The target was Dynein light chain roadblock.

Target sequence: MAEVEETLKRIQAHKGVVATMVVNAEGIPIRTTLDNSTTVHYTGLLHQLTMKARSTVRDIDPQNDLTFLRIRSKKHEIMVAPDKEYLLIVIQNPSE

Starting minibinder: MIKLKDASLGEIADAIPKSENGKERRHYLSGIDVVRDENGEIIEAALRLRIIDGDDVYDIDLWFPVTEENKEAVEKLLEEQ

A model of the two together, with the target as the first chain:
């Protein structure tokens, strides 16, 4: 956890970062910069998305695993990085 | 030999809530990108999935390391794009 918190501090200092969240292996948010309702919505969706993405990578190579996801839309760019049993989630402004 | 299943890509797309009014959503593998080392060997790859849901467009990049186990599959996907 100490390493995750140091990483979060560095990320939160960058311009364009809108939110950061950390989710445990059970899909429960344990750190967030957003309100509870918004956090639960994002983390639930992103946890499911990440699990399906990991399955796709393993279809290509069963011994391999996803290093990270990037989801881009008109409004935001969302990055999800698995780190051991945690997911680190960063939401940032597009193109800035 | 190794094939991306449309069902697997569909499961990823389904994790994003559909727009209102039940319009048909489309998804497809829009490309693959690679990172090469100094010798030109592929060391990392990203599958790019595009989802079109009415006026909403999402691009999802799935990054993974390239190994001897998956290198041939990655090279095949590069040839097909």
């Amino acid at each position: 956890m100490a390493e995750v918190e140091e990483t979060l501090k560095r990320i939160q200092a960058h311009k364009g970062v809108v939110a950061t969240m950390v989710v445990n292996a059970e899909g429960i948010p344990i750190r967030t910069t957003l309100d509870n309702s918004t956090t639960v919505h994002y983390t639930g969706l992103l946890h499911q998305l990440t699990m399906k993405a990991r399955s796709t990578v393993r279809d290509i190579d069963p011994q391999n695993d996803l290093t990270f996801l990037r989801i881009r839309s008109k409004k935001h760019e969302i990055m999800v990085a698995p780190d051991k049993e945690y997911l680190l989630i960063v939401i940032q402004n597009p193109s800035e | 030999m190794i094939k991306l299943k449309d069902a697997s890509l569909g499961e990823i797309a389904d994790a994003i809530p559909k727009s209102e009014n039940g319009k048909e959503r489309r998804h497809y593998l829009s490309g693959i990108d690679v990172v090469r080392d100094e010798n030109g060997e592929i060391i990392e790859a990203a599958l790019r999935l595009r989802i079109i849901d009415g006026d909403d467009v999402y691009d999802i990049d799935l990054w993974f390391p390239v190994t001897e186990e998956n290198k041939e599959a990655v090279e095949k996907l590069l040839e097909e794009q």

All structures and binding effects described here were computed, and none was measured.

The first mutant combined L9F and L62G and was predicted to bind far more weakly than the starting design. Binder Leu9, in the first helix, had only grazed target Thr56, but Leu62, on the third strand, had nestled against target Ala53, Thr56, Leu66 and Leu69. The mutant had no reliable bound structure, probably because glycine left that largely hydrophobic patch unfilled, though Phe9 may have contributed.

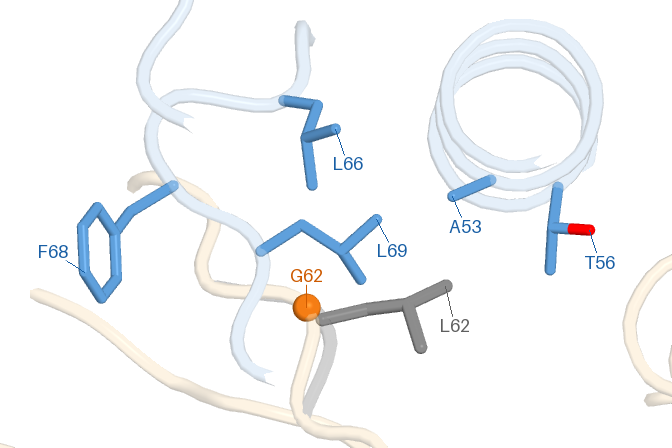
L62G near target Ala53, Thr56, Leu66 and Leu69, with the old side chain gray, the new one orange and target residues blue. Throughout, dashed lines are the polar contacts of just the one model drawn; a bond that most other predictions lack is treated as absent in the text.

Together, E11L, A15L and W63F were expected to reduce affinity. In the binder's first helix, Leu11 stayed against target Lys52 but lacked glutamate's complementary charge, while Leu15 reached beyond target Leu49 to Gln48 and Lys52. On the strand, Phe63 kept tryptophan's backbone hydrogen bonds to target Thr67 and Phe68. These contacts did not clearly explain the setback.

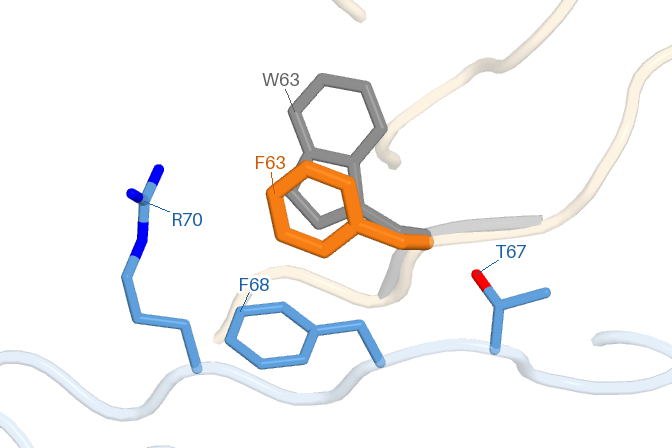
W63F beside target Thr67, Phe68 and Arg70.

With D59L, I60V and F64Q, the binder was predicted to bind much more weakly. These third-strand positions had rested on target Arg72, Ile71, and the Val57 and Ile60 pair, respectively, and the mutant could not be placed with confidence. Putting polar glutamine against hydrophobic side chains was one plausible cause.

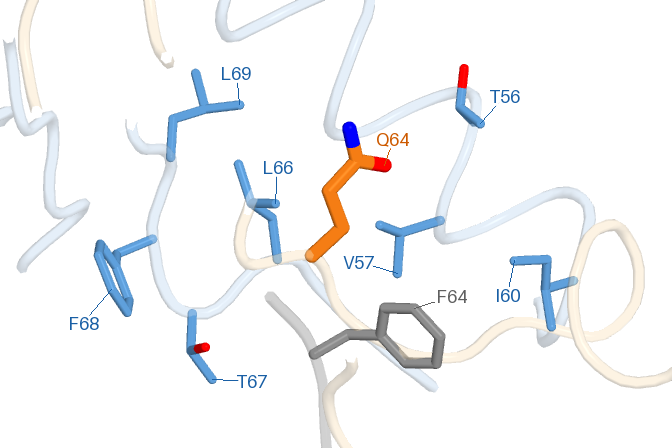
F64Q, overlaid on the earlier design's pose, near target Val57, Ile60 and Leu66.

The pair I12Y and I60R was expected to reduce affinity sharply. Binder Ile12 had lain against Leu49, Lys52, Ala53 and Thr56 on the target helix, and binder Ile60 against target Ile71. No dependable complex emerged, suggesting that bulky tyrosine, charged arginine or both suited these sites poorly.

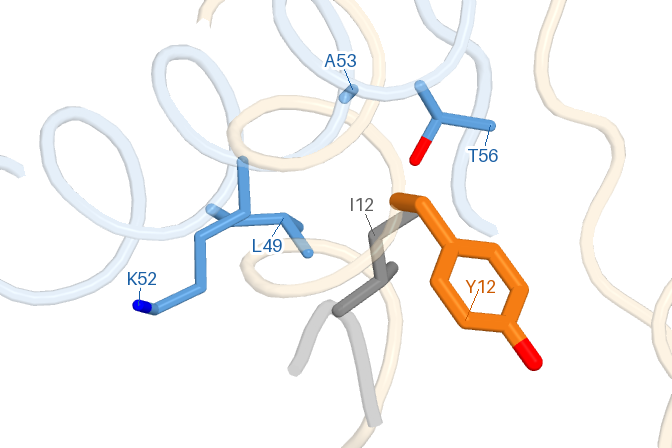
I12Y, overlaid on the earlier pose, among target Leu49, Lys52, Ala53 and Thr56.

A mutant carrying D61T and P65K was predicted to bind more tightly. Binder Thr61 gave up a salt bridge to target Arg72 but kept the backbone hydrogen bond with Arg70. Binder Lys65 preserved a backbone bond to target Asn64, while its packing shifted from Asn64 to Thr67. Either mutation could have been responsible, and both entered the working design.

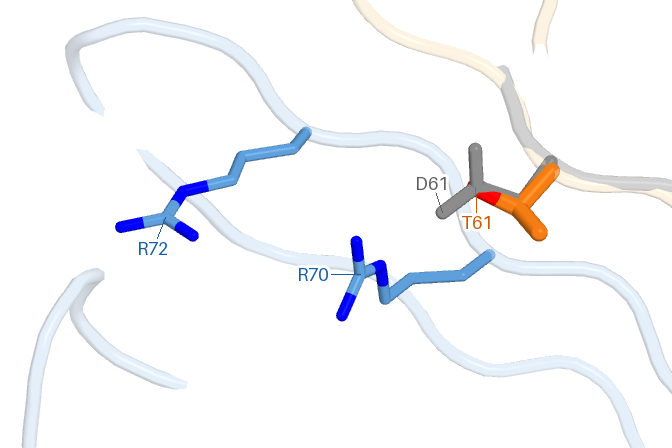
D61T beside target Arg70 and Arg72.

Adding A15V, T61D and L62I was expected to enhance affinity further. Binder Val15 reached target Leu45 as well as Gln48 and Leu49, plausibly improving hydrophobic coverage of that helix. Binder Asp61 returned without its former salt bridge, and Ile62 sat more loosely than leucine near target Ala53, Leu66 and Leu69. The effects could not be separated, and this mutant became the working design.

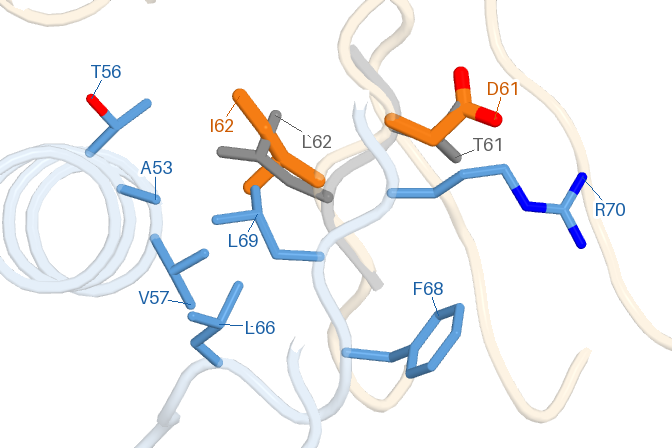
L62I and T61D near target Ala53, Leu66, Leu69 and Arg70.

Next came W63V with F64V, a mutant predicted to bind more weakly than the working design. Binder Val63 maintained backbone pairing with target Thr67 and Phe68, whereas Val64 still touched target Val57 but fell short of Ile60. Binder Ile2 also lost its hold on target Ile60. The small valines probably covered less of the surface than the aromatic rings had.

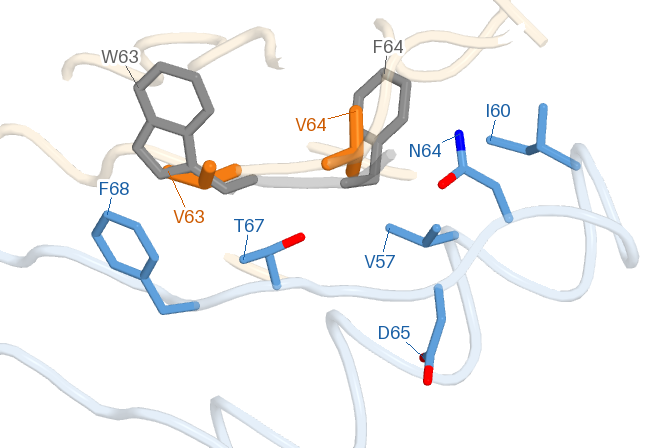
W63V and F64V near target Val57, Ile60, Thr67 and Phe68.

On its own, I12E was expected to reduce affinity greatly. Binder Ile12 had pressed against target Lys52 and Ala53, and with glutamate there was no convincing bound arrangement. Despite the nearby lysine, the site appeared to need nonpolar packing, perhaps because partly burying a carboxylate is costly.

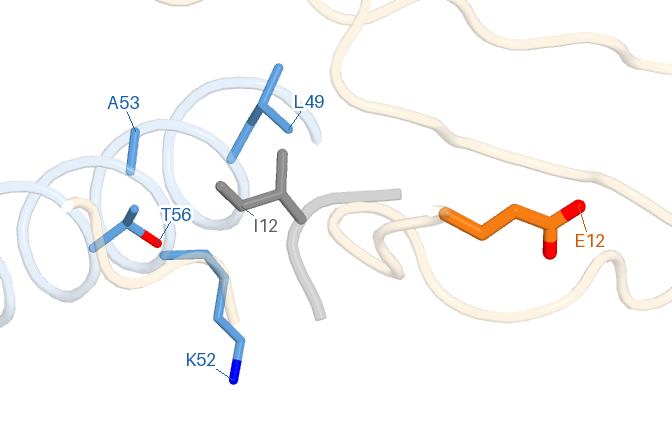
I12E, overlaid on the earlier pose, facing target Leu49, Lys52, Ala53 and Thr56.

The I60L and D61P mutant was predicted to bind far more weakly. Binder Ile60 had contacted target Leu49 and Ile71, while binder Asp61 had paired through its backbone with target Arg70. Proline has no amide hydrogen and fits strands poorly, so disrupted pairing was a likely reason that no trustworthy complex was found.

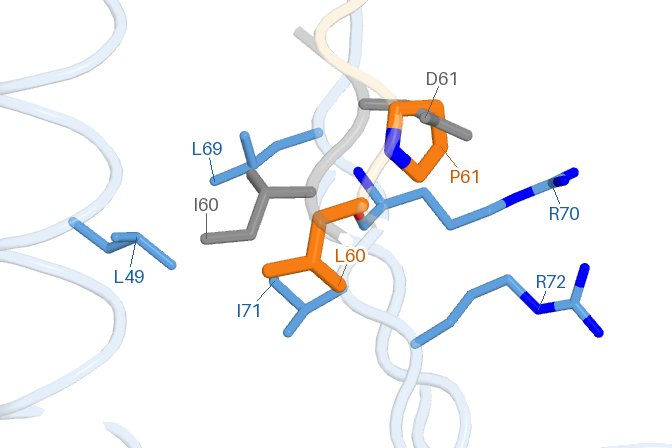
I60L and D61P, overlaid on the earlier pose, near target Leu49, Arg70 and Ile71.

Combining L4F with S8T was expected to reduce affinity. In a binder loop, Phe4 made firmer contact with target Ile60 than leucine had. In the first helix, Thr8 leaned on target Thr56 and dropped serine's hydrogen bond to target Asp59. That exchange or the larger ring may have been unfavorable, but the contacts did not settle which.

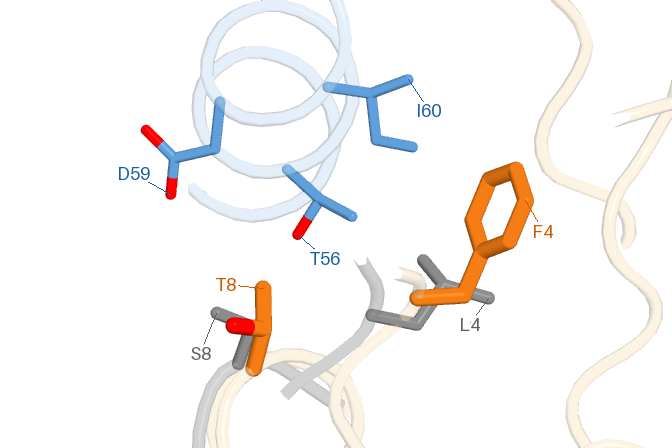
S8T and L4F near target Thr56, Asp59 and Ile60.

A mutant with I2S, L4F and I60E was predicted to bind much more weakly. Binder Ile2 had covered target Ile60, with Leu4 at the margin, and the binder's own Ile60 had met target Leu49 and Ile71. The mutant's placement was uncertain, plausibly because polar side chains now faced both hydrophobic areas.

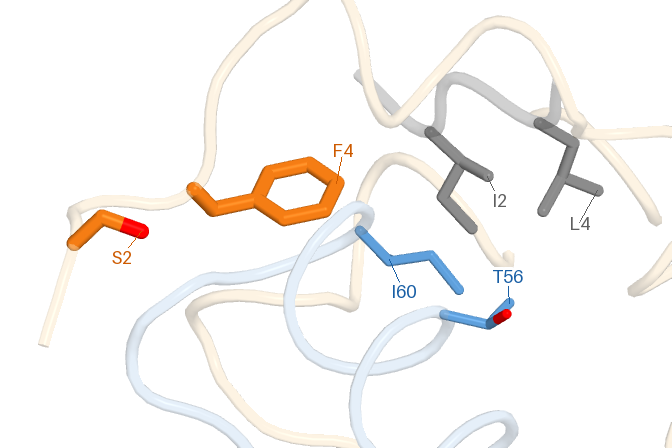
L4F and I2S, overlaid on the earlier pose, near target Thr56 and Ile60.

The single mutation S8Q was expected to leave affinity about unchanged. Binder Gln8 hydrogen-bonded to target Asp59 just as serine had, apparently an even trade, although binder Asn70 lost its bond to target Asp61. The working design kept serine.

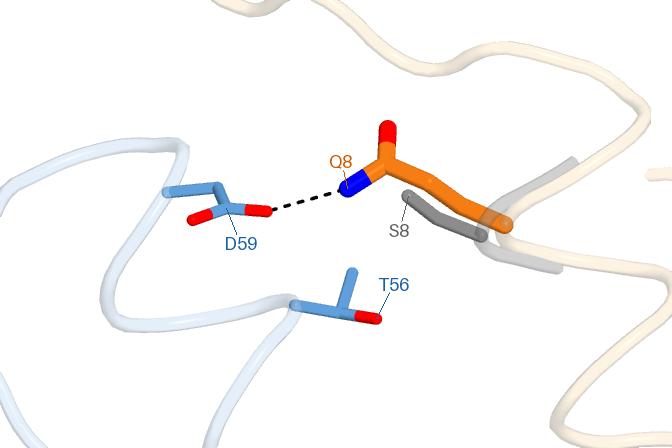
S8Q beside target Thr56 and Asp59.

With S8T, D55H and I60L, the binder was predicted to bind more weakly. Its Thr8 again swapped the bond to target Asp59 for contact with Thr56, its loop residue His55 merely brushed target Lys74, and its Leu60 still met target Leu49 and Ile71. The recurrence of S8T made it a suspect, but leucine's different shape could also have mattered.

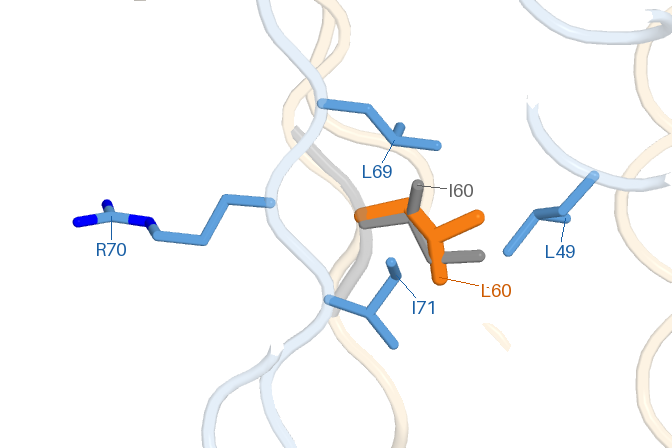
I60L near target Leu49, Leu69, Arg70 and Ile71.

By itself, A73L was expected to enhance affinity. Ala73, in the binder's second helix, had made no lasting contact, whereas leucine reached target Ile60. Binder Glu69 also settled against target Asp61, and binder Ser8 against target Thr56, while binder Asn70 lost its hydrogen bond to that aspartate. Added burial of target Ile60 seemed the likeliest explanation, and Leu73 joined the working design.

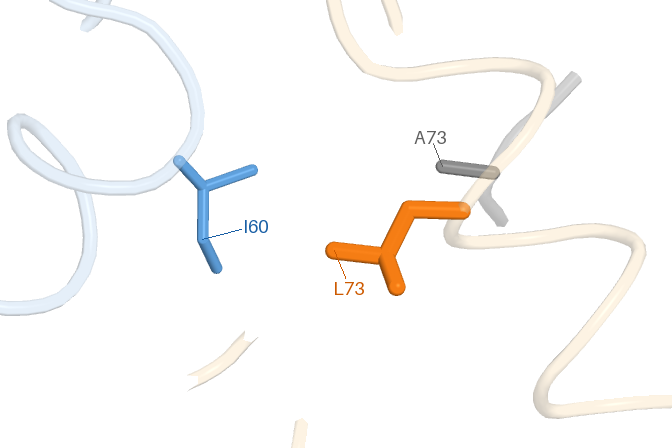
A73L beside target Ile60.

In this new background, the S8Q mutant was predicted to bind about as tightly as the working design. Binder Ser8 had been resting on target Thr56, and glutamine instead formed a hydrogen bond to target Asp59. That bond seemed to offer little net benefit, so serine stayed.

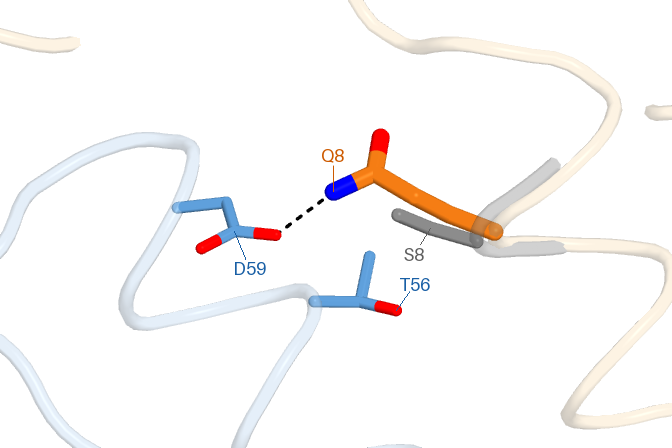
S8Q near target Thr56 and Asp59.

Together, L4N and N70R were expected to reduce affinity substantially. In the binder's second helix, Arg70 formed a salt bridge with target Asp61 but abandoned asparagine's contact with target Ile60. Binder Asn4 lost leucine's light touch on target Thr56 and Ile60, and binder Ile2 also came away from that isoleucine. The new charge pair apparently could not compensate for uncovering a hydrophobic side chain.

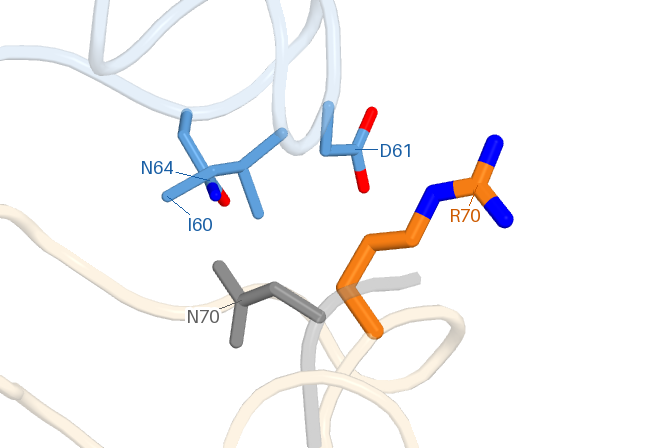
N70R near target Ile60, Asp61 and Asn64.

The mutation F64M was expected to make little difference to affinity. Binder Met64 retained phenylalanine's contact with target Val57 and also reached target Ile60, suggesting that a long, flexible hydrophobic side chain could stand in for the ring. The working design kept Phe64.

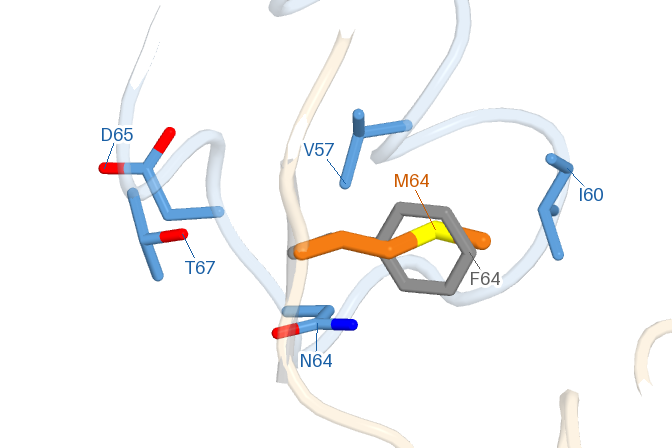
F64M near target Val57, Ile60 and Asn64.

The best design overall carried A15V, L62I, P65K and A73L. Its interface was modelled with confidence, and it was predicted to bind far more tightly than the starting minibinder.

Final sequence: MIKLKDASLGEIADVIPKSENGKERRHYLSGIDVVRDENGEIIEAALRLRIIDGDDVYDIDIWFKVTEENKELVEKLLEEQ

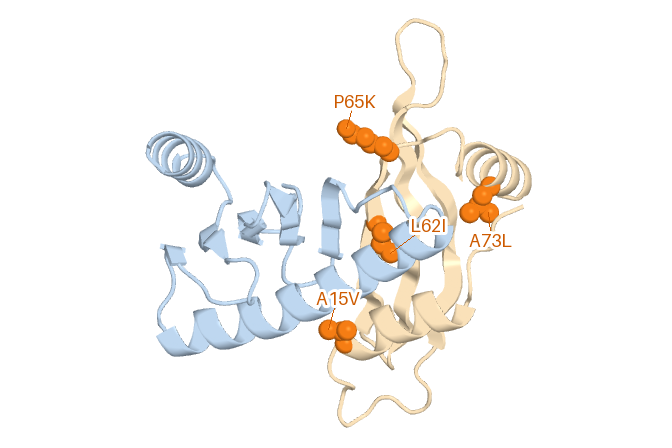
The whole final complex, with the target pale blue, the binder pale orange and side chains that differ from the start as orange spheres.

For this target, the predictions favored a binder strand whose positions 59, 61 and 63 paired through the backbone with target Arg72, Arg70, Phe68 and Thr67. Along that strand they favored substantial hydrophobic side chains: Ile60 against target Leu49 and Ile71, isoleucine or leucine at 62 near target Ala53, Trp63 on target Phe68, and phenylalanine or methionine at 64 on target Val57. Binder Lys65 extended the contact beside target Asn64 and Thr67. They also favored nonpolar cover for the target helix, with binder Ile12 and Val15 over the stretch from Leu45 to Ala53, and binder Ile2 and Leu73 around target Ile60. Of the improvements, only Leu73 was tested alone.

Binder position 8 accepted serine or glutamine, and a new hydrogen bond or salt bridge was no guarantee of a predicted gain. The clearest thing to avoid was a negative charge at binder position 12. Combined mutations also argued against charge at binder position 60, proline at 61, glycine at 62, small or polar residues at 64, and changes that left target Ile60 uncovered.